Mutating a minibinder against an Erysipelothrix tyrosine phosphatase domain

The surface covered by the binder is a largely hydrophobic patch, formed by several helices and an adjoining loop, with charged residues around its rim. It belongs to a tyrosine-specific protein phosphatase domain-containing protein from Erysipelothrix. All structures and effects described here are predicted, and none is measured.

Target sequence: MIQCLNGGIAMSELINFRDFGGYPTKDGRKIKTGIFYRSGSYRDLTEEDRAYVKTLNIQNLHDFREPTELDKDERKEGLAKNVHNISASLHLGGFEEDPSVPYTVLSSESMIEFYEKLPFSNPAYQNVFKVLQEDDAVPYLHNCTAGKDRTGVATALIQLALGMHEDAIVYDYMLSMEAYDAIFENEVRRLKEGRTVETLLYKVPGLIIKPGYLKSALSAIIEKYGTYESYFEEEYGLDSEKLEALRNRYTER

Starting binder, 88 residues: MIVIMDPAEILREALRIIRYQYPNEGLKIVSRDVEPSEDGLIATVTLEMELGGEPFTLILKEEVEDLEEFIEEVEEIIEDFEEEYERQ

Predicted structure:
Amino acid sequence: MIQCLNGGIAMSELINFRDFGGYPTKDGRKIKTGIFYRSGSYRDLTEEDRAYVKTLNIQNLHDFREPTELDKDERKEGLAKNVHNISASLHLGGFEEDPSVPYTVLSSESMIEFYEKLPFSNPAYQNVFKVLQEDDAVPYLHNCTAGKDRTGVATALIQLALGMHEDAIVYDYMLSMEAYDAIFENEVRRLKEGRTVETLLYKVPGLIIKPGYLKSALSAIIEKYGTYESYFEEEYGLDSEKLEALRNRYTER
Amino acid sequence: MIVIMDPAEILREALRIIRYQYPNEGLKIVSRDVEPSEDGLIATVTLEMELGGEPFTLILKEEVEDLEEFIEEVEEIIEDFEEEYERQ
Repeated sequence: MIQCLNGGIAMSELINFRDFGGYPTKDGRKIKTGIFYRSGSYRDLTEEDRAYVKTLNIQNLHDFREPTELDKDERKEGLAKNVHNISASLHLGGFEEDPSVPYTVLSSESMIEFYEKLPFSNPAYQNVFKVLQEDDAVPYLHNCTAGKDRTGVATALIQLALGMHEDAIVYDYMLSMEAYDAIFENEVRRLKEGRTVETLLYKVPGLIIKPGYLKSALSAIIEKYGTYESYFEEEYGLDSEKLEALRNRYTER
Repeated sequence: MIVIMDPAEILREALRIIRYQYPNEGLKIVSRDVEPSEDGLIATVTLEMELGGEPFTLILKEEVEDLEEFIEEVEEIIEDFEEEYERQ
């Protein structure tokens, strides 16, 4: 069941929430709907939002945020049977987001570098693929703060493993643009109190969603491993038989 | 189903934040420059501005696929920003 409480109601606090299944795969199947969900943080969820998420019977929730981000979100309790709090970014040096660098020079470079690192040696993503091989893994939900970057790469990796076309993967990633106003409100309004314009400007490359960000992560995979098949085997132990098993489990005719 | 993003979106959003923080007082673009790298793969936009009467320099460095399109978009963004300022 797909419920559009996400974007149609101005008072919903379920940011960037959606089903990321339903897309055709290269072998003529499609990813099942009602089993894969993504979201931003659960801060300030309404009771209606909480009730809706509970109807989904989420078996596994992966929260990709760093520990310091978790202290700000008390509304995820009871949303899933199993909660996995494993940062997708801590091993990459979260301190690099400190605006001690000249903040009047704006560039996509730092975000591209961040995306290029996310697919590799990532304990959060390794746990995702471990969990998805277990019985009763779905319905599955994963999040970060905005549900855009760490979550976007995780979503793309699942979709890629299931055989989704890259053009469709990038298209789905870009649907986070529909949540842009909510993301902007959360990041800019809260940050501007006690902040200079320079500090706010430093955040602009991270607020923007660009196809090139995700594409840079995918290109980095190919540059390092040559093929996605080699990537999944080397990083996650998913050989061709295990990948086909995932596809049989999570796609349908 | 192509989602189209303008080539200079970071500049557009940076100016949006500036206007949000400085509500139409003391904002001014004093000069502007767009300089491509030698190989043409990177463009550097430099805006000299006054924010609240104080000088401020904004620099954007981006990879470009089409330099003429990028320059055209930058000029349009600046023009839109200046028109909004003048209409206050």

At the start, the binder's first helix lies across target Y180, F184, L200, L201, V204 and I208. Its third strand pairs backbone to backbone with the target loop around L106, and its N-terminal tail reaches target M174 and P211. Each design mutates the running best, initially this starting binder, and is compared with it.

The first design combines I18V and L60R. Binder I18, in the first helix, rests against target L201, and binder L60, in the third strand, against target L106. Introduced into the running best, the pair produces a large loss in predicted binding. No reliable pose emerges, so there are no new contacts to read. Valine may fall short of L201, or arginine may bury a charge beside L106, but the two effects cannot be separated.

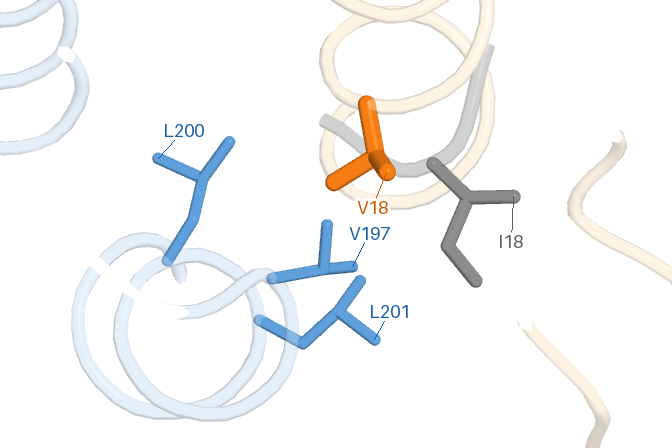
I18V near target V197, L200 and L201, with the old side chain gray, the new one orange and target residues blue. Here and below, any dashes link polar atoms that lie close in one sampled model; the description keeps to bonds found in a majority of the models.

Next is A14Y, at a first-helix alanine that only grazes target L106, L201 and V204. Assuming the binder acquires this mutation, the complex is expected to be less stable. The binder can no longer be placed with confidence. The space among those target residues probably admits a methyl group but not an aromatic ring.

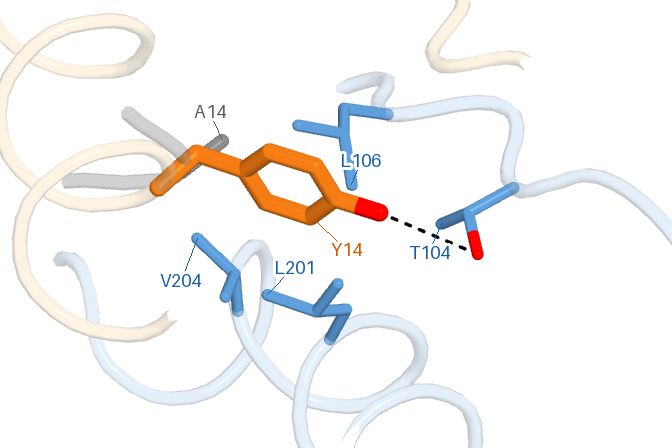
A14Y with target T104, L106, L201 and V204.

L60A changes the strand leucine that leans on target L106. Predicted binding after this mutation improves, and the design becomes the running best. The alanine hardly reaches L106, but along the helix binder R16, Y20 and Q21 pick up target Y180, F184 and L200, respectively. Binder V3 gives up target M177, and binder I10 gives up target S108 and P205. Removing bulk at the strand may let the helix settle more favorably.

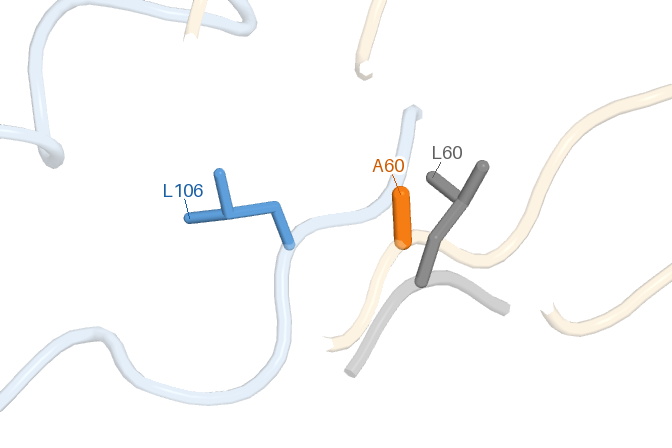
L60A beside target L106.

A60M revisits that position, where the alanine just brushes target L106. Relative to the running best, predicted binding deteriorates, so alanine stays. Methionine makes no better contact with L106. Binder I10 regains target S108, while binder R16 and Y20 lose target Y180 and F184, partly undoing the previous rearrangement. With both leucine and methionine behind alanine, this position appears to prefer a small side chain.

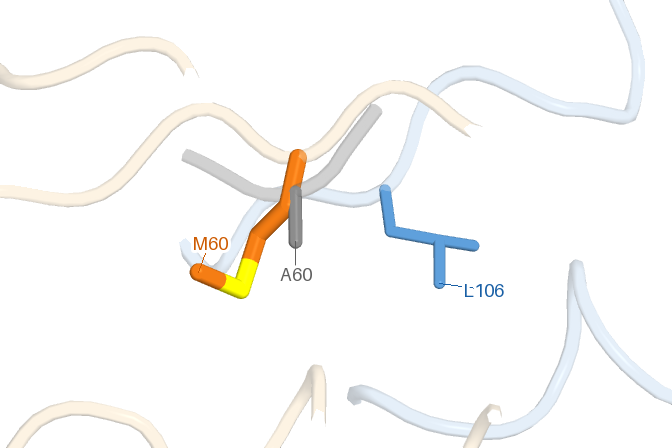
A60M beside target L106.

I2A alters the tail, where binder I2 sits against target Y171. The mutation produces no net change in predicted binding and is not kept. The alanine has no lasting contact with the target, and a few contacts elsewhere come and go. The isoleucine's contact at the edge of the interface seems to be dispensable.

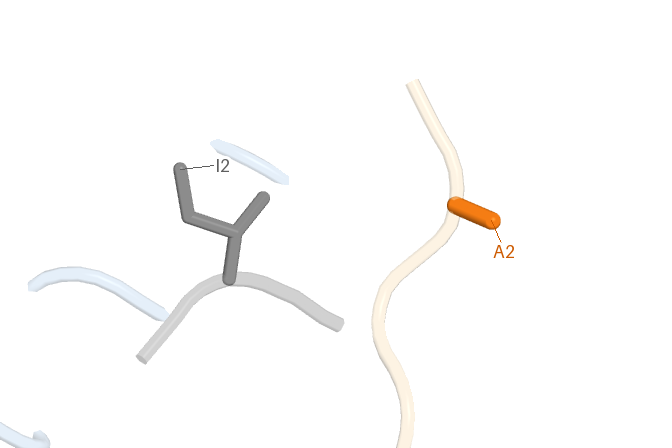
I2A, with the old binder laid onto the new pose and no target residue near enough to draw.

Y22R falls in the loop after the first helix, where binder Y22 covers target V197. With this mutation, the modelled complex is much less stable. Arginine scarcely meets V197, and although binder Q21 now reaches that valine, the design does not recover. A flexible, charged side chain is probably a poor substitute for a flat ring over a hydrophobic residue.

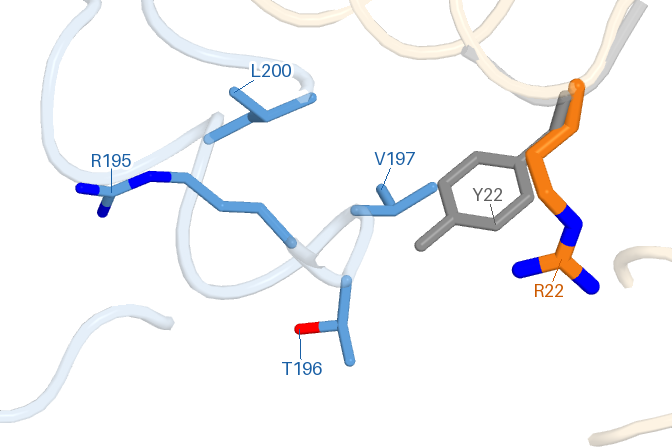
Y22R with target R195, T196, V197 and L200.

The next design pairs Y22G with L51I. Binder Y22 and binder L51, in the second strand, both touch target V197. Predicted binding after these mutations deteriorates sharply, and no dependable pose is found. Glycine removes the ring and may loosen the loop, which would agree with the arginine result, though a contribution from L51I cannot be excluded.

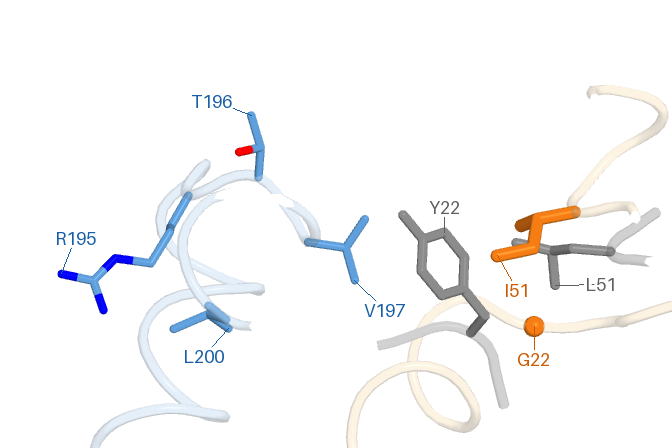
Y22G and L51I with target R195, T196, V197 and L200.

M1F changes the binder's first residue, which at this stage has no persistent contact with the target. Relative to the running best, predicted binding is essentially unchanged, and methionine stays. The phenylalanine does reach target Y23, D167, A168 and Y171, while binder L51 and F56 lose target V197. Contacts made by a mobile terminus may be worth little, or the losses may cancel them.

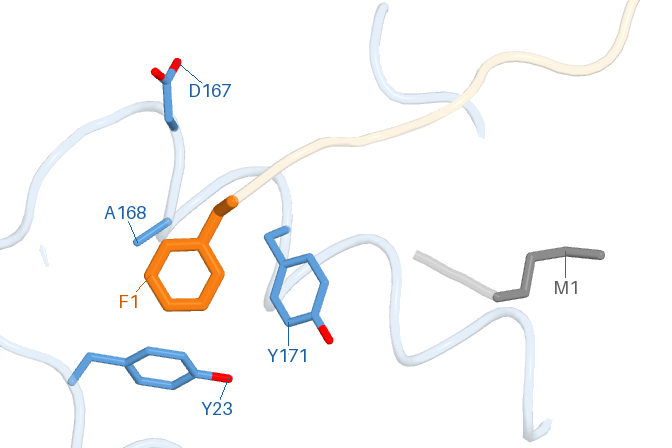
M1F with target Y23, D167, A168 and Y171, the old binder laid onto the new pose.

E13T lies in the first helix, where binder E13 hydrogen-bonds to target Y180 and presses against Y180, V204, L207 and I208. Introduced into the running best, it produces a gain in predicted binding and is carried forward. Threonine keeps the hydrogen bond, stays against V204, L207 and I208, and adds target F184. Elsewhere, binder Q21 gains a hydrogen bond to the backbone of target R195, and binder I59 loses its backbone bond to target T104. The likely advantage is that threonine satisfies the tyrosine without bringing a negative charge into hydrophobic surroundings.

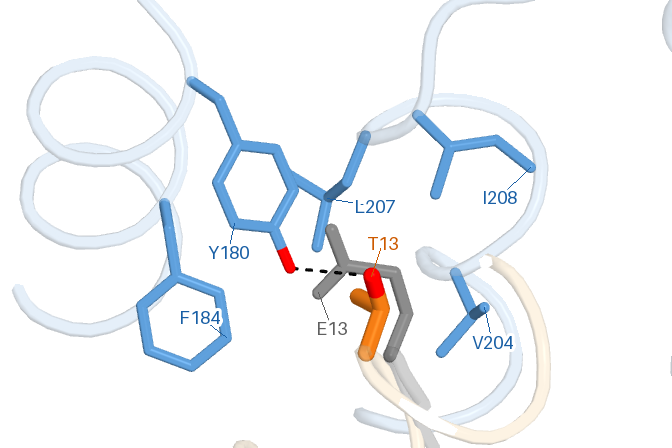
E13T among target Y180, F184, V204, L207 and I208.

L51I now comes with I59T. Binder L51 only skims target V197 here, while binder I59, in the third strand, lies against target V105 and shares a backbone hydrogen bond with target L106. Assuming the binder acquires both, the complex is predicted to be about as stable as before, and neither is kept. I51 has no regular target contact, and T59 preserves both interactions of the isoleucine, plausibly because it is also β-branched and backbone pairing needs no particular side chain. The tolerance of L51I here suggests that Y22G drove the earlier loss, although the background differs.

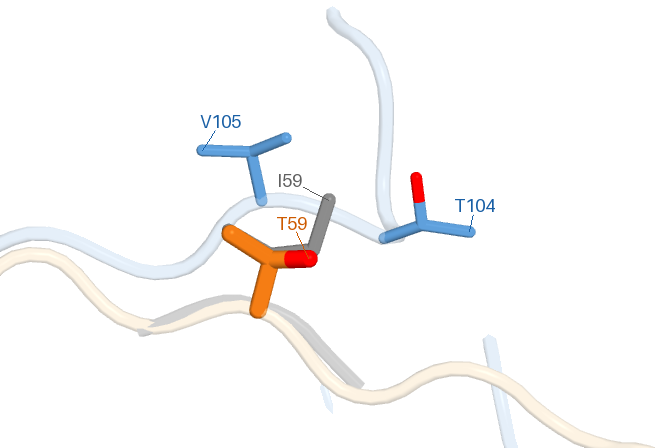
I59T beside target T104 and V105.

I10L and I17L are made together in the first helix. Binder I10 contacts target L106, S107, V204 and I208, and binder I17 contacts target F184, L200 and L201. Computed binding after these mutations improves, and both join the running best. L10 sits against target S107, P205 and I208, and L17 against F184 and L200. Binder A14 now meets target V204, binder L58 meets target L106, and binder Y22 takes over from Q21 in bonding to the backbone of target R195. Leucine favors helices more than isoleucine does and may fit this surface better, but neither mutation can be credited alone.

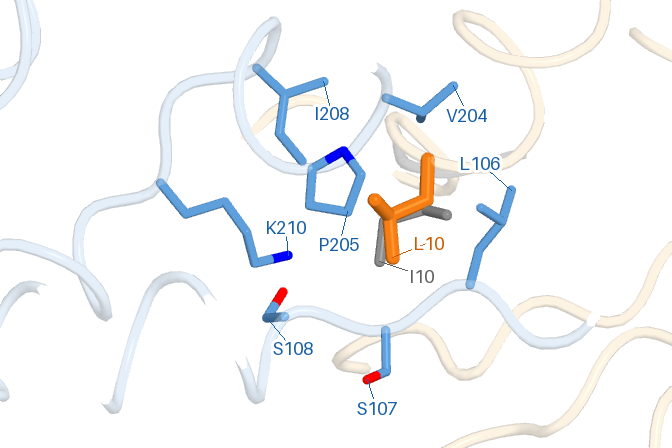
I10L with target L106, S107, S108, V204, P205, I208 and K210.

T13Y is combined with E63M. Binder T13 hydrogen-bonds to target Y180 amid V204, L207 and I208, and binder E63, in the third strand, forms a salt bridge with target K210. Relative to the running best, predicted binding deteriorates greatly. Y13 touches Y180 and I208 but loses the hydrogen bond along with V204 and L207, and M63 makes no sustained contact. The ring is probably too large for its site, and methionine cannot pair with the lysine's charge. Either could account for the loss.

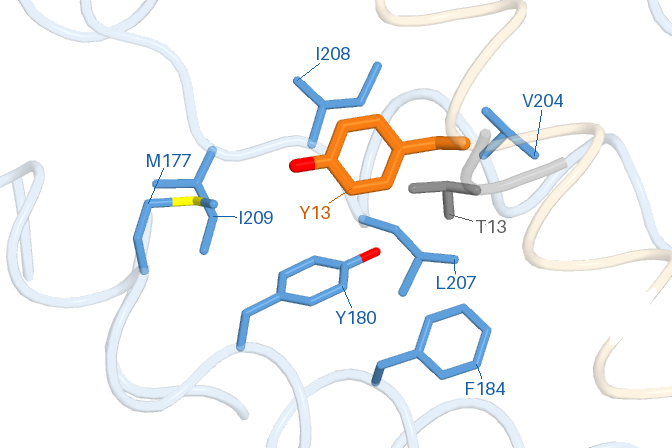
T13Y among target Y180, F184, V204, L207 and I208.

E9A and Q21I lie toward opposite ends of the first helix, where binder E9 rests on target I208 and binder Q21 on target L200. Together they produce a gain in predicted binding and are carried forward. A9 still touches I208, and I21 spans target V197 and L200. Binder A14 loses target V204, binder Y20 loses target F184, and the bond from binder Y22 to target R195 disappears. Both mutations put nonpolar side chains against hydrophobic target residues, which probably outweighs these losses, though their separate shares are unknown.

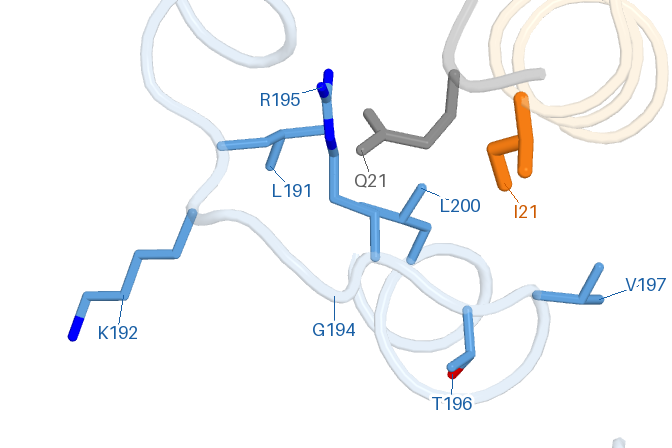
Q21I with target L191, R195, V197 and L200.

F56A and K61R both fall in the third strand. Binder F56 lies against target V197 and L201, while binder K61 contacts target V105 and pairs through its backbone with target L106. With these mutations, the complex is expected to be far less stable. Neither new residue stays in contact with the target, and the binder shifts so that its tail, through V3 and I4, occupies the target loop from T104 to L106. Losing the phenyl ring is the more obvious suspect, since arginine resembles lysine, but neither mutation is tested alone.

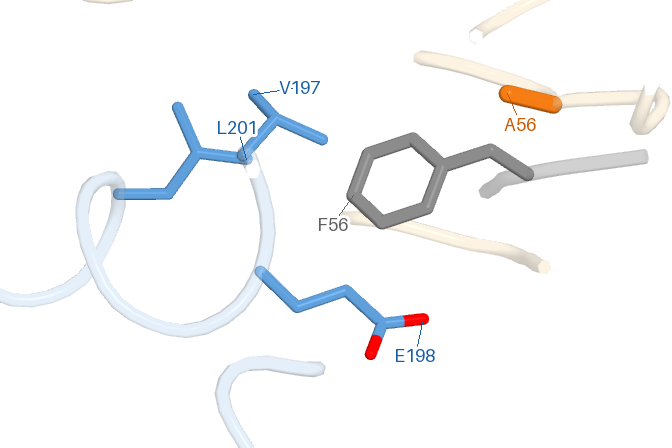
F56A with target V197, E198 and L201.

The best design overall is therefore the one completed by E9A and Q21I, which also carries I10L, E13T, I17L and L60A. Its interface is modelled with confidence, and its predicted binding is far better than that of the starting binder.

Final sequence: MIVIMDPAALLRTALRLIRYIYPNEGLKIVSRDVEPSEDGLIATVTLEMELGGEPFTLIAKEEVEDLEEFIEEVEEIIEDFEEEYERQ

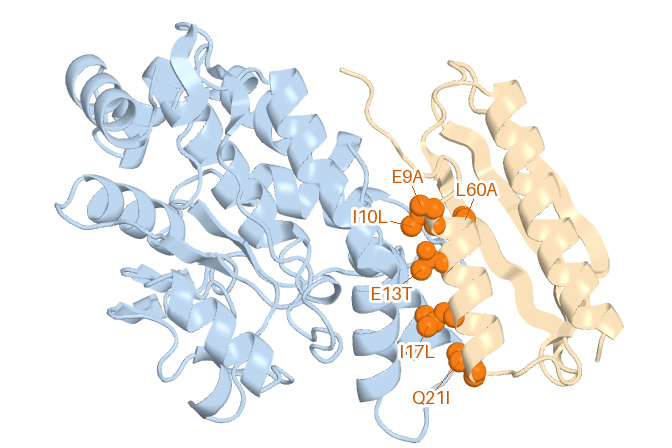
The whole final complex, with the target pale blue, the binder pale orange and side chains that differ from the start as orange spheres.

For this target, the predictions favor a helix with a compact, mostly nonpolar face. Leucines at binder positions 10 and 17, alanine at 9 and isoleucine at 21 together cover target F184, V197, L200, L201, V204 and I208. Position 13 suits a small, neutral hydrogen-bonding partner for target Y180. The aromatic rings of binder Y22 and F56 cover target V197, with firmer evidence for the tyrosine. The strand pairs with target L106 through the backbone of binder residues 59 and 61. At the rim, binder R16 forms salt bridges with target D181 and E185, and binder E63 with target K210, although their individual worth is untested.

The predictions disfavor bulk at binder positions 14 and 60, and probably 13, as well as charge at positions 13 and 22 and, less certainly, removal of the ring at 56. Adding or removing contacts at the tip of the tail is expected to make little difference.